Side-chain replacements in a minibinder against a Pseudomonas HEPN domain-containing protein

A phenylalanine on the face of a helix was the landmark of the site on this target, a HEPN domain-containing protein from Pseudomonas. Leucine and methionine side chains lay nearby, with polar and charged residues around them. The binder was a helical miniprotein of 63 residues. All structures and binding effects described here were computed, and however plausible, none was measured.

Target sequence: MQQLAHEERLSGQKIKKERLEELYILVCHWGNLFFSQYMSLNLVMEGHIDYNEYLDRTSTKDLGGFDFSRIEMIIDIYGAQLGPSYEKVMEAREAINEVNAAHKFAYKQGRPGDVYKRPAADAQMAFGEACDELKRVISEAARAA

Starting binder sequence: MTKEDIDFLIDIIKPIMEHHPGVNYTEILAYYLKKRFGVSYREILMSTTDELVKLLKKLEKNQ

The two are predicted to dock like this:
């Protein structure tokens, strides 16, 4: 009885550690996708490529394929203490999406995109900072498991 | 920007989007630009694409 319960506890700690390590990797990939999107959209904001060329030549569809439900599942099951840090990343992502949507709307009206560079840079900076903090908290949780 | 410069920048950006376990390519790029040229992450984000292409070409010429 006690030996079986001990093995179950060690197995649960190993699974939690592995899921938190997987989560760290997913956050790195997420950060890379948003940085690449930002740099690619700068070409549109500066008028060097049009929006169709941006969609054709960049991997923005890879953002649509990113497994957000896997991140949320790991946090819900194994990472309750990560909730506040995860919410900060989600808030920063929404700020990026709001700027990008406003830029896309202005672009469709034939209006210049350069005015969106400062808000987009600020949102991207906040997203990077939030991701760094989330990764720090994930690392602490994985070491404690 | 020339078409060649646009192609150069896109060719650097696209690999960043590929899945690589545990690697933050954004932080690596920012680290080398800061170390070699004193350019902060904020300065990278605020740079024009023309300015960034020039920096990236300088980074490569030590090849």
């Amino acid at each position: 009885m006690q030996q079986l319960a001990h093995e179950e506890r060690l197995s649960g700690q190993k699974i939690k550690k592995e899921r938190l390590e997987e989560l760290y990797i997913l956050v790195c990939h997420w950060g890379n996708l948003f940085f690449s999107q930002y740099m690619s959209l700068n070409l549109v904001m500066e008028g060097h490529i049009d929006y169709n060329e941006y969609l054709d030549r960049t991997s923005t569809k890879d953002l649509g394929g990113f497994d957000f439900s896997r991140i949320e599942m790991i946090i819900d099951i194994y990472g309750a203490q990560l909730g506040p840090s995860y919410e900060k990343v989600m808030e920063a992502r929404e700020a990026i999406n709001e700027v990008n949507a406003a830029h896309k709307f202005a672009y469709k009206q034939g209006r210049p995109g350069d005015v969106y560079k400062r808000p987009a840079a600020d949102a991207q900076m906040a997203f990077g900072e939030a991701c760094d903090e989330l990764k720090r908290v994930i690392s602490e949780a994985a070491r404690a498991a | 920007m020339t078409k060649e410069d646009i192609d150069f920048l896109i060719d650097i950006i696209k690999p960043i989007m590929e899945h690589h376990p545990g690697v933050n390519y954004t932080e690596i790029l920012a680290y080398y630009l800061k170390k070699r040229f004193g350019v902060s992450y904020r300065e990278i984000l605020m740079s024009t694409t023309d300015e960034l292409v020039k920096l990236l070409k300088k980074l490569e010429k030590n090849q």

Each trial made replacements in the parent sequence, meaning the best binder up to that point, and was compared with it. A variant was carried forward only where stated.

Trial 1, M1L/R42D, was predicted to impair binding severely. Binder Met1 had rested against target Leu43 and His48, while Arg42 in the third helix had paired with target Asp122 and leaned on Met125. An aspartate there could repel Asp122, but the variant could not be placed reliably on the target, and neither replacement was tested alone.

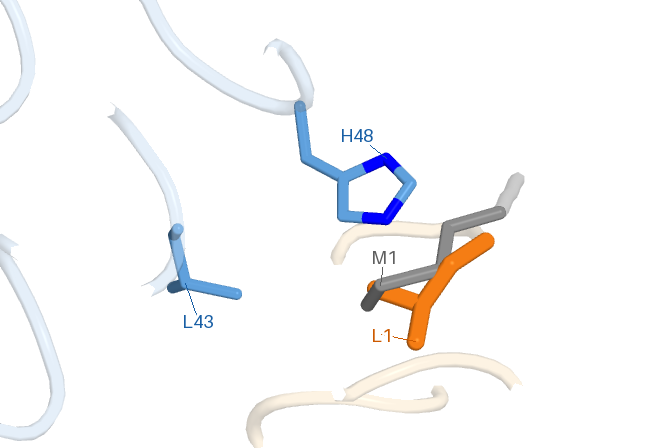
M1L beside target Leu43 and His48, with the old side chain in gray, the new one in orange and target residues in blue. Each close-up shows one of several predicted models, with close polar atoms joined by dashes; the discussion ignores those that don't recur across predictions.

In trial 2, P15E/T26G/T49S was computed to be highly favorable and became the parent sequence. Binder position 15 had no lasting target contact either way. Gly26, in the second helix, gave up threonine's hydrogen bonds to target Asn32 and most of its contact with Phe35. Ser49, in the fourth, kept the hydrogen bonds to target Glu46 but lost the one to His48 and the packing around Leu43. These losses do not explain the gain, although removing a proline may have steadied the first helix.

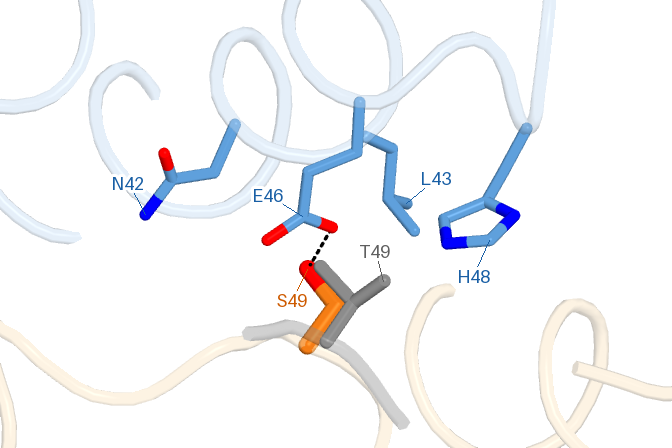
T49S with target Asn42, Leu43, Glu46 and His48.

Trial 3 introduced K14Y/G26M, which was computed to be strongly unfavorable. Binder Lys14 had only grazed target Arg57, whereas tyrosine lay against Ser36, Thr58 and Lys61. Methionine at binder position 26 restored packing with target Phe35. The added bulk may have disturbed the fit, since binder Ile10 lost touch with target Thr58.

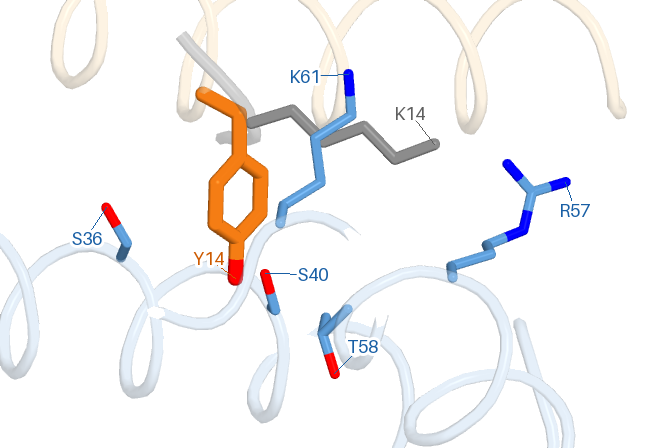
K14Y with target Ser36, Ser40, Arg57, Thr58 and Lys61.

For N24D/L45D, in trial 4, a large impairment of binding was predicted, and no dependable complex emerged. Binder Asn24, in a loop, had only skimmed the target. Leu45, in the third helix, had nestled among target Phe35, Tyr38, Gln124 and Met125. Burying a carboxylate in that largely nonpolar patch would be costly, making L45D the likelier cause.

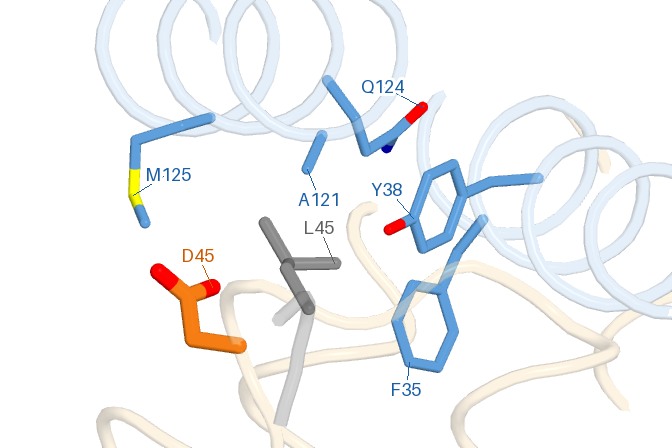
L45D laid onto the parent's pose, with target Phe35, Tyr38, Ala121, Gln124 and Met125.

Trial 5, H19S/V23K/F37A, was predicted to impair binding. Histidine and serine at binder position 19 both made only faint contact with target His29, but the loop lost its backbone hydrogen bond from position 23 to target Asn32. Binder Phe37 had not engaged the target, so its removal may have mattered through the binder's own packing.

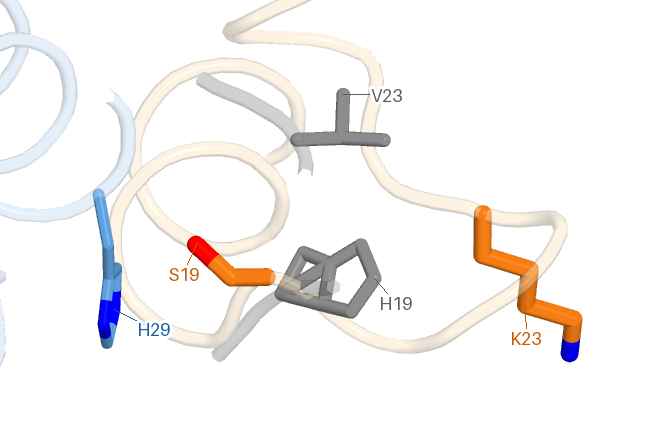
V23K and H19S near target His29, with the old binder laid onto the new pose.

The K35E/M46D pair of trial 6 was computed to be about neutral. Binder position 35 stayed clear of the target. Asp46, in the third helix, kept little of methionine's packing against target Arg118 and Ala121, but binder Arg42 regained its salt bridge to target Asp122, which may have compensated.

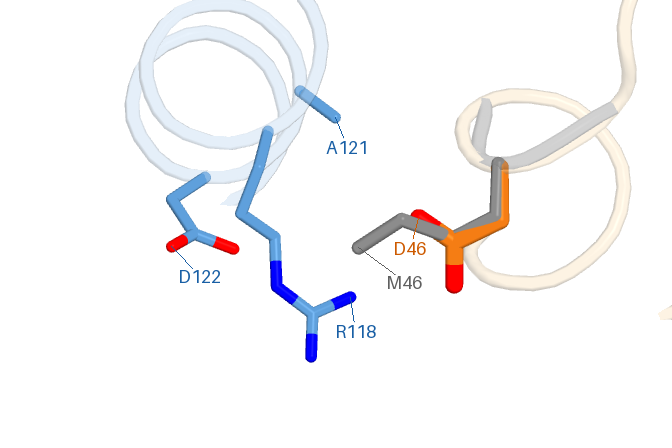
M46D with target Arg118, Ala121 and Asp122.

In trial 7, N24S/L45A was predicted to impair binding greatly. Binder Ser24 lost the asparagine's marginal contacts. Ala45 kept the backbone hydrogen bond to target Tyr38 and still touched Met125, but no longer packed with Phe35, Tyr38 or Gln124. Together with trial 4, this suggested that the patch needed a sizable hydrophobic side chain, though position 24 changed both times.

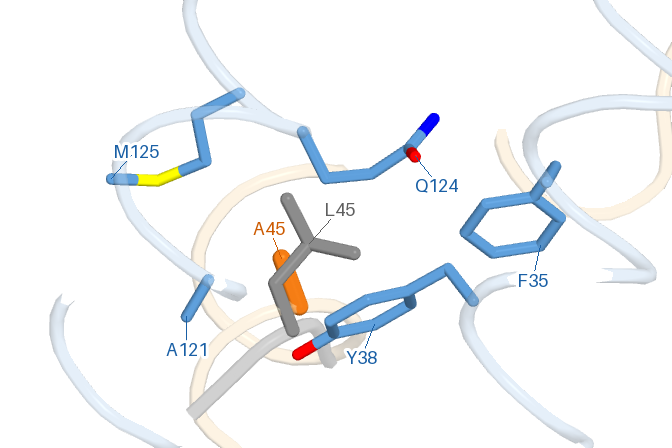
L45A with target Phe35, Tyr38, Ala121, Gln124 and Met125.

Trial 8 brought I13Q/L52V, computed to be unfavorable. Binder Ile13, in the first helix, had covered target Ser36, Met39 and Ser40. Glutamine retained the first two without a hydrogen bond to repay burial of its amide, and binder Ile16 came away from target Asn32 and Phe35. Closer contact between binder Val52 and target Met39 apparently did not offset this.

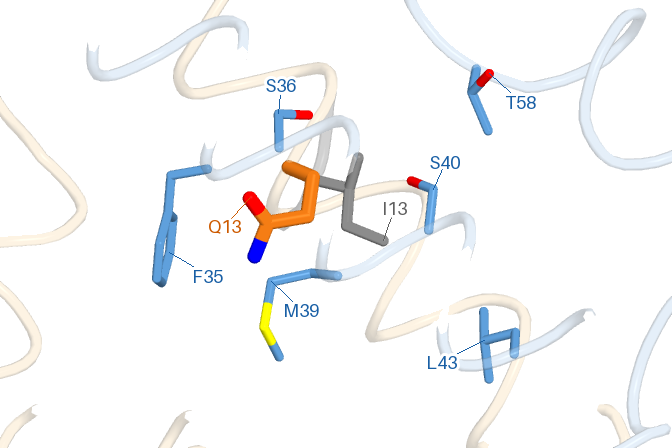
I13Q with target Phe35, Ser36, Met39, Ser40, Leu43 and Thr58.

Predicted binding was essentially unchanged by D7N/V23K/D50E in trial 9. At binder position 7, a hydrogen bond to target Arg57 replaced the salt bridge, and position 50 remained out of contact. This time binder Lys23 kept the backbone bond to target Asn32, so lysine did not necessarily disrupt the loop.

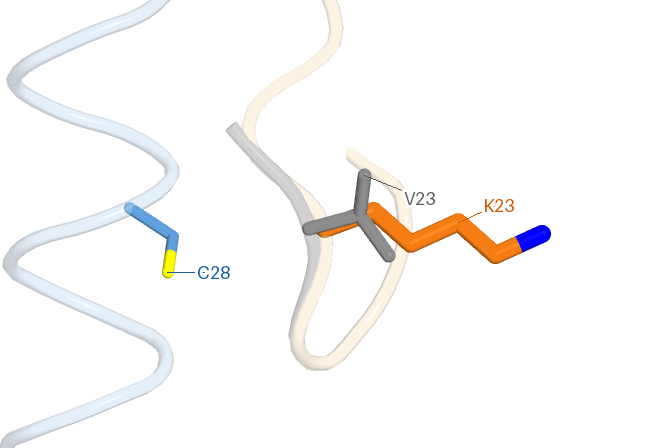
V23K near target Cys28.

Trial 10 combined N24D/D50E and was predicted to improve binding. Where binder Asn24 had brushed the surface, aspartate formed a salt bridge with target Lys135, despite the like charge of nearby Asp132. Binder Glu50 again made no steady contact, so the new ion pair was the more plausible source of the gain. This also strengthened the case against L45D in trial 4. The variant became the parent sequence.

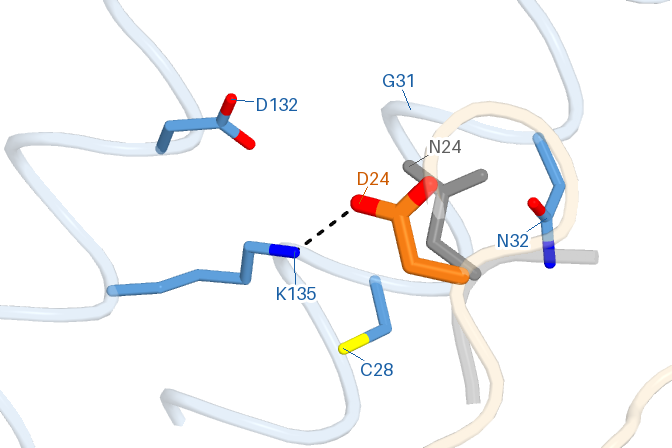
N24D with target Cys28, Gly31, Asn32, Asp132 and Lys135.

M46D/N62Q, in trial 11, was computed to be very unfavorable. Binder Met46 had lain against target Ala121, and Asn62, near the chain's end, had been away from the interface. The variant had no trustworthy binding arrangement. Because M46D had been tolerated in trial 6, the different parent or the accompanying replacement may have mattered; the contacts did not settle it.

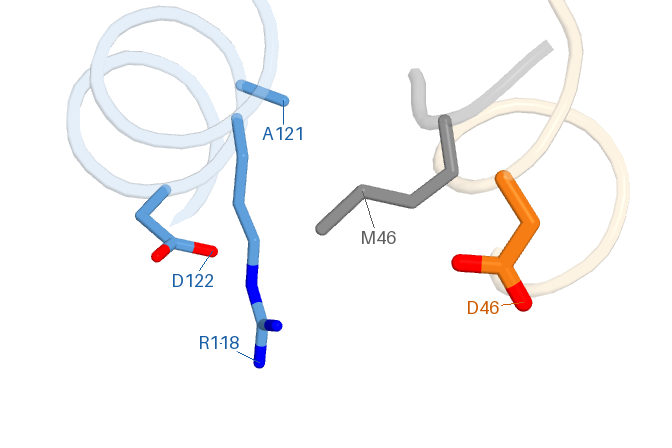
M46D laid onto the parent's pose, with target Arg118, Ala121 and Asp122.

Trial 12, I10L/Y31A/K35E, was computed to be unfavorable. In the first helix, binder Leu10 kept isoleucine's contact with target Arg57 but exchanged Thr58 for Leu43. Binder positions 31 and 35 did not engage the target. Either the altered branching at position 10 or the loss of an aromatic ring within the binder could have contributed.

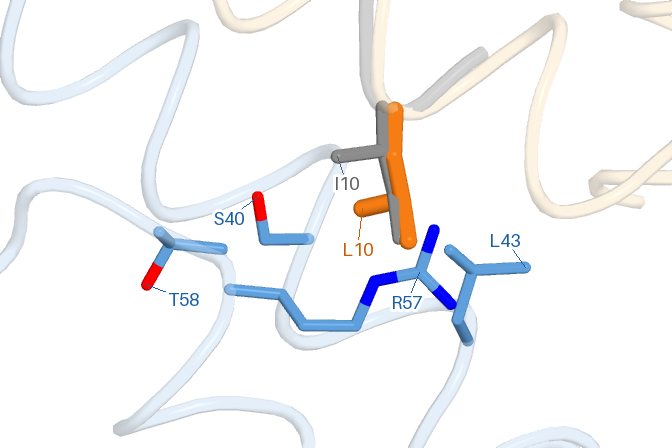
I10L with target Ser40, Leu43, Arg57 and Thr58.

In trial 13, A30S/S47M was predicted to improve binding and was adopted as the parent sequence. Binder position 30 made no steady contact before or after. In the loop, Met47 only brushed target Glu46 and Lys117, much as serine had brushed Glu46. Any benefit was probably indirect: binder Lys14 now lay against target Arg57, and binder Met17 against target Thr58 and Ser59.

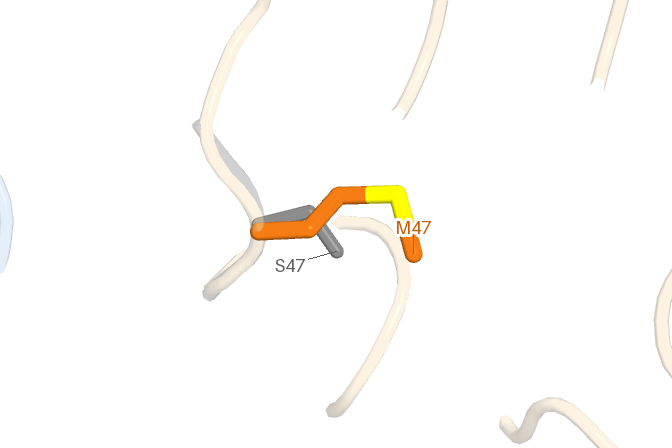
S47M, with no target residue near enough to be drawn.

A large impairment of binding was predicted for M1V/I10L in trial 14. The shorter binder Val1 reached target His48 but no longer Leu43. Binder Leu10 touched target Leu43 and Arg57 as isoleucine had, while binder Lys14 and His19 lost their packing. Both M1 replacements and both uses of I10L had now fared poorly, though never in isolation.

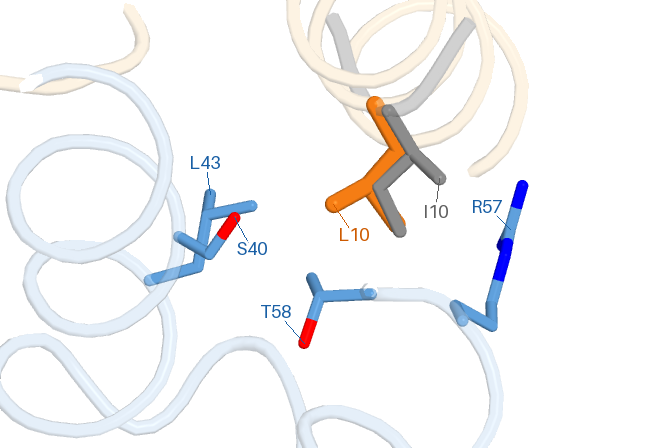
I10L with target Ser40, Leu43, Arg57 and Thr58.

Trial 15 made K14V/H19S/V23K, computed to be markedly unfavorable. Binder Val14 scarcely reached target Arg57, Ser19 lost histidine's contact with target His29, and Lys23 lacked the backbone bond to target Asn32. The binder shifted, forming new contacts through Asp24 and Tyr25 while its first helix lost packing with target Leu43 and Ser36. Weakening several neighboring supports at once may have let it slide.

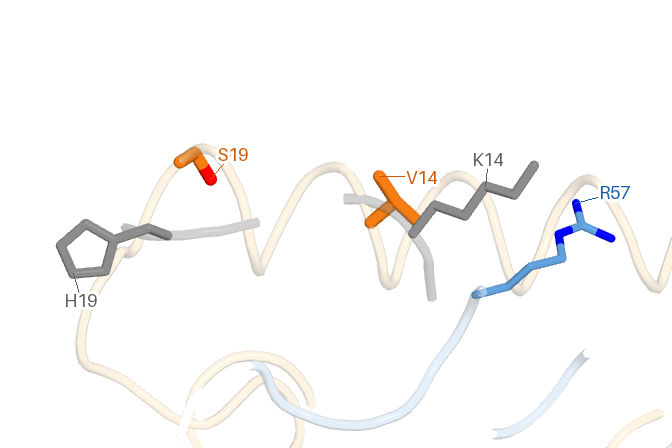
K14V and H19S with target Arg57, the old binder laid onto the new pose.

In trial 16, I16T/T48H was predicted to impair binding substantially. Binder Ile16, in the first helix, had spanned target Asn32, Phe35 and Ser36, and the smaller, more polar threonine held none of them. Binder position 48 remained at the fringe of target Glu46 and Lys117, so the lost hydrophobic cover was the more likely explanation.

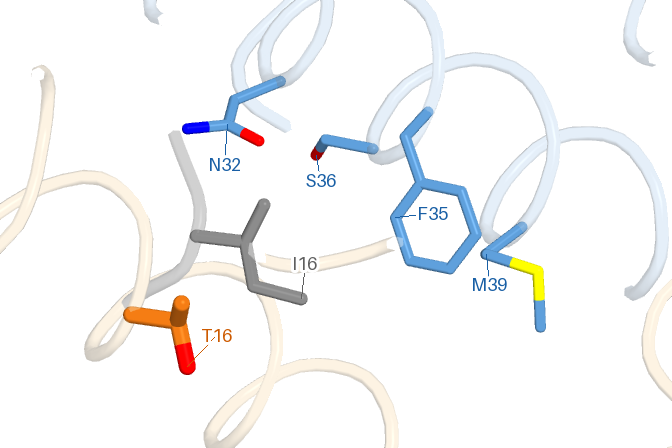
I16T with target Asn32, Phe35, Ser36 and Met39.

G22Y/S49K, in trial 17, was computed to be severely unfavorable and yielded no credible placement. Binder Gly22 had passed lightly over target Tyr24, Ile25 and Cys28, in a loop that may have needed glycine's flexibility. Binder Ser49 had hydrogen bonded to target Glu46, and lysine, although complementary in charge, may have been too long for that geometry.

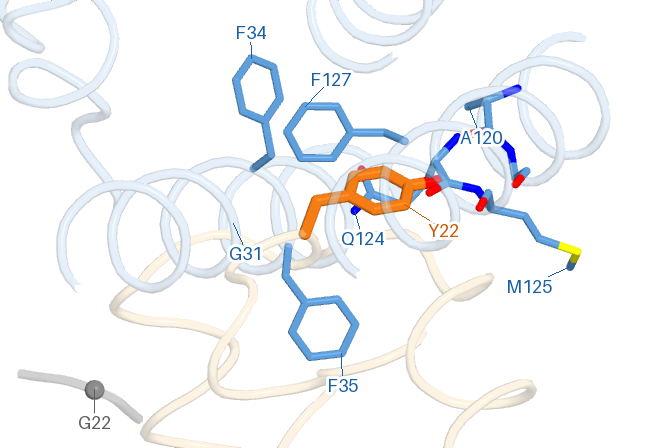
G22Y laid onto the parent's pose, with target residues including Phe34, Phe35, Met125 and Phe127.

Trial 18, D7Y/V23A/L29F, was predicted to impair binding by a wide margin. Binder Tyr7 lay against target Arg57 but could not replace the salt bridge or, unlike the asparagine of trial 9, show a hydrogen bond. Binder Ala23 kept the backbone bond to target Asn32, and Phe29, like leucine, contacted target Phe35. The larger rings may have displaced the first helix, which lost contacts with target Ser40 and Thr58.

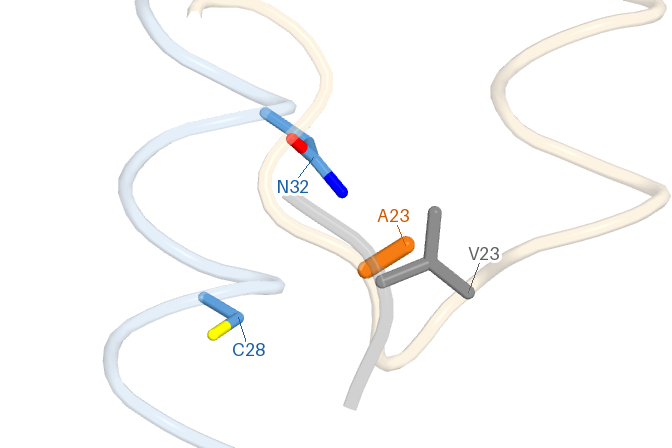
V23A with target Cys28 and Asn32.

The best design was that of trial 13, carrying P15E/N24D/T26G/A30S/S47M/T49S/D50E. It had a confidently modelled interface and was predicted to bind far better than the starting binder.

Final binder sequence: MTKEDIDFLIDIIKEIMEHHPGVDYGEILSYYLKKRFGVSYREILMMTSEELVKLLKKLEKNQ

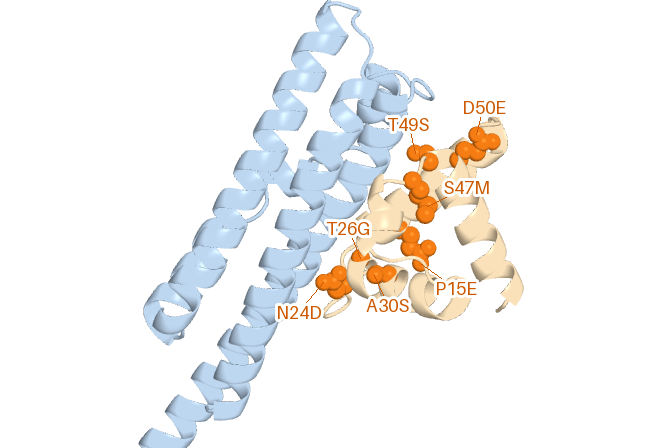
The final complex, with the target in pale blue, the binder in pale orange and side chains differing from the start as orange spheres.

The predictions favored a hydrophobic face on the binder's first helix: Met1, Leu9 and Ile10 around target Leu43, Ile13 over target Ser36 and Met39, Ile16 against target Phe35, and Met17 by target Thr58 and Ser59. They also favored binder Leu29 beside target Phe35, and Leu45 against target Tyr38, Gln124 and Met125. Around these, the preferred binder residues were aspartate or asparagine at 7 for target Arg57, aspartate at 24 for target Lys135, and a small hydroxyl side chain at 49 for target Glu46, with the loop backbone at 23 bonded to target Asn32. Although replacements were never tested singly, the predictions argued against smaller or polar side chains at binder positions 13, 16 and 45, against leucine at 10 or an acid at 42, and against added bulk at 7, 14, 22, 26, 29 and 49.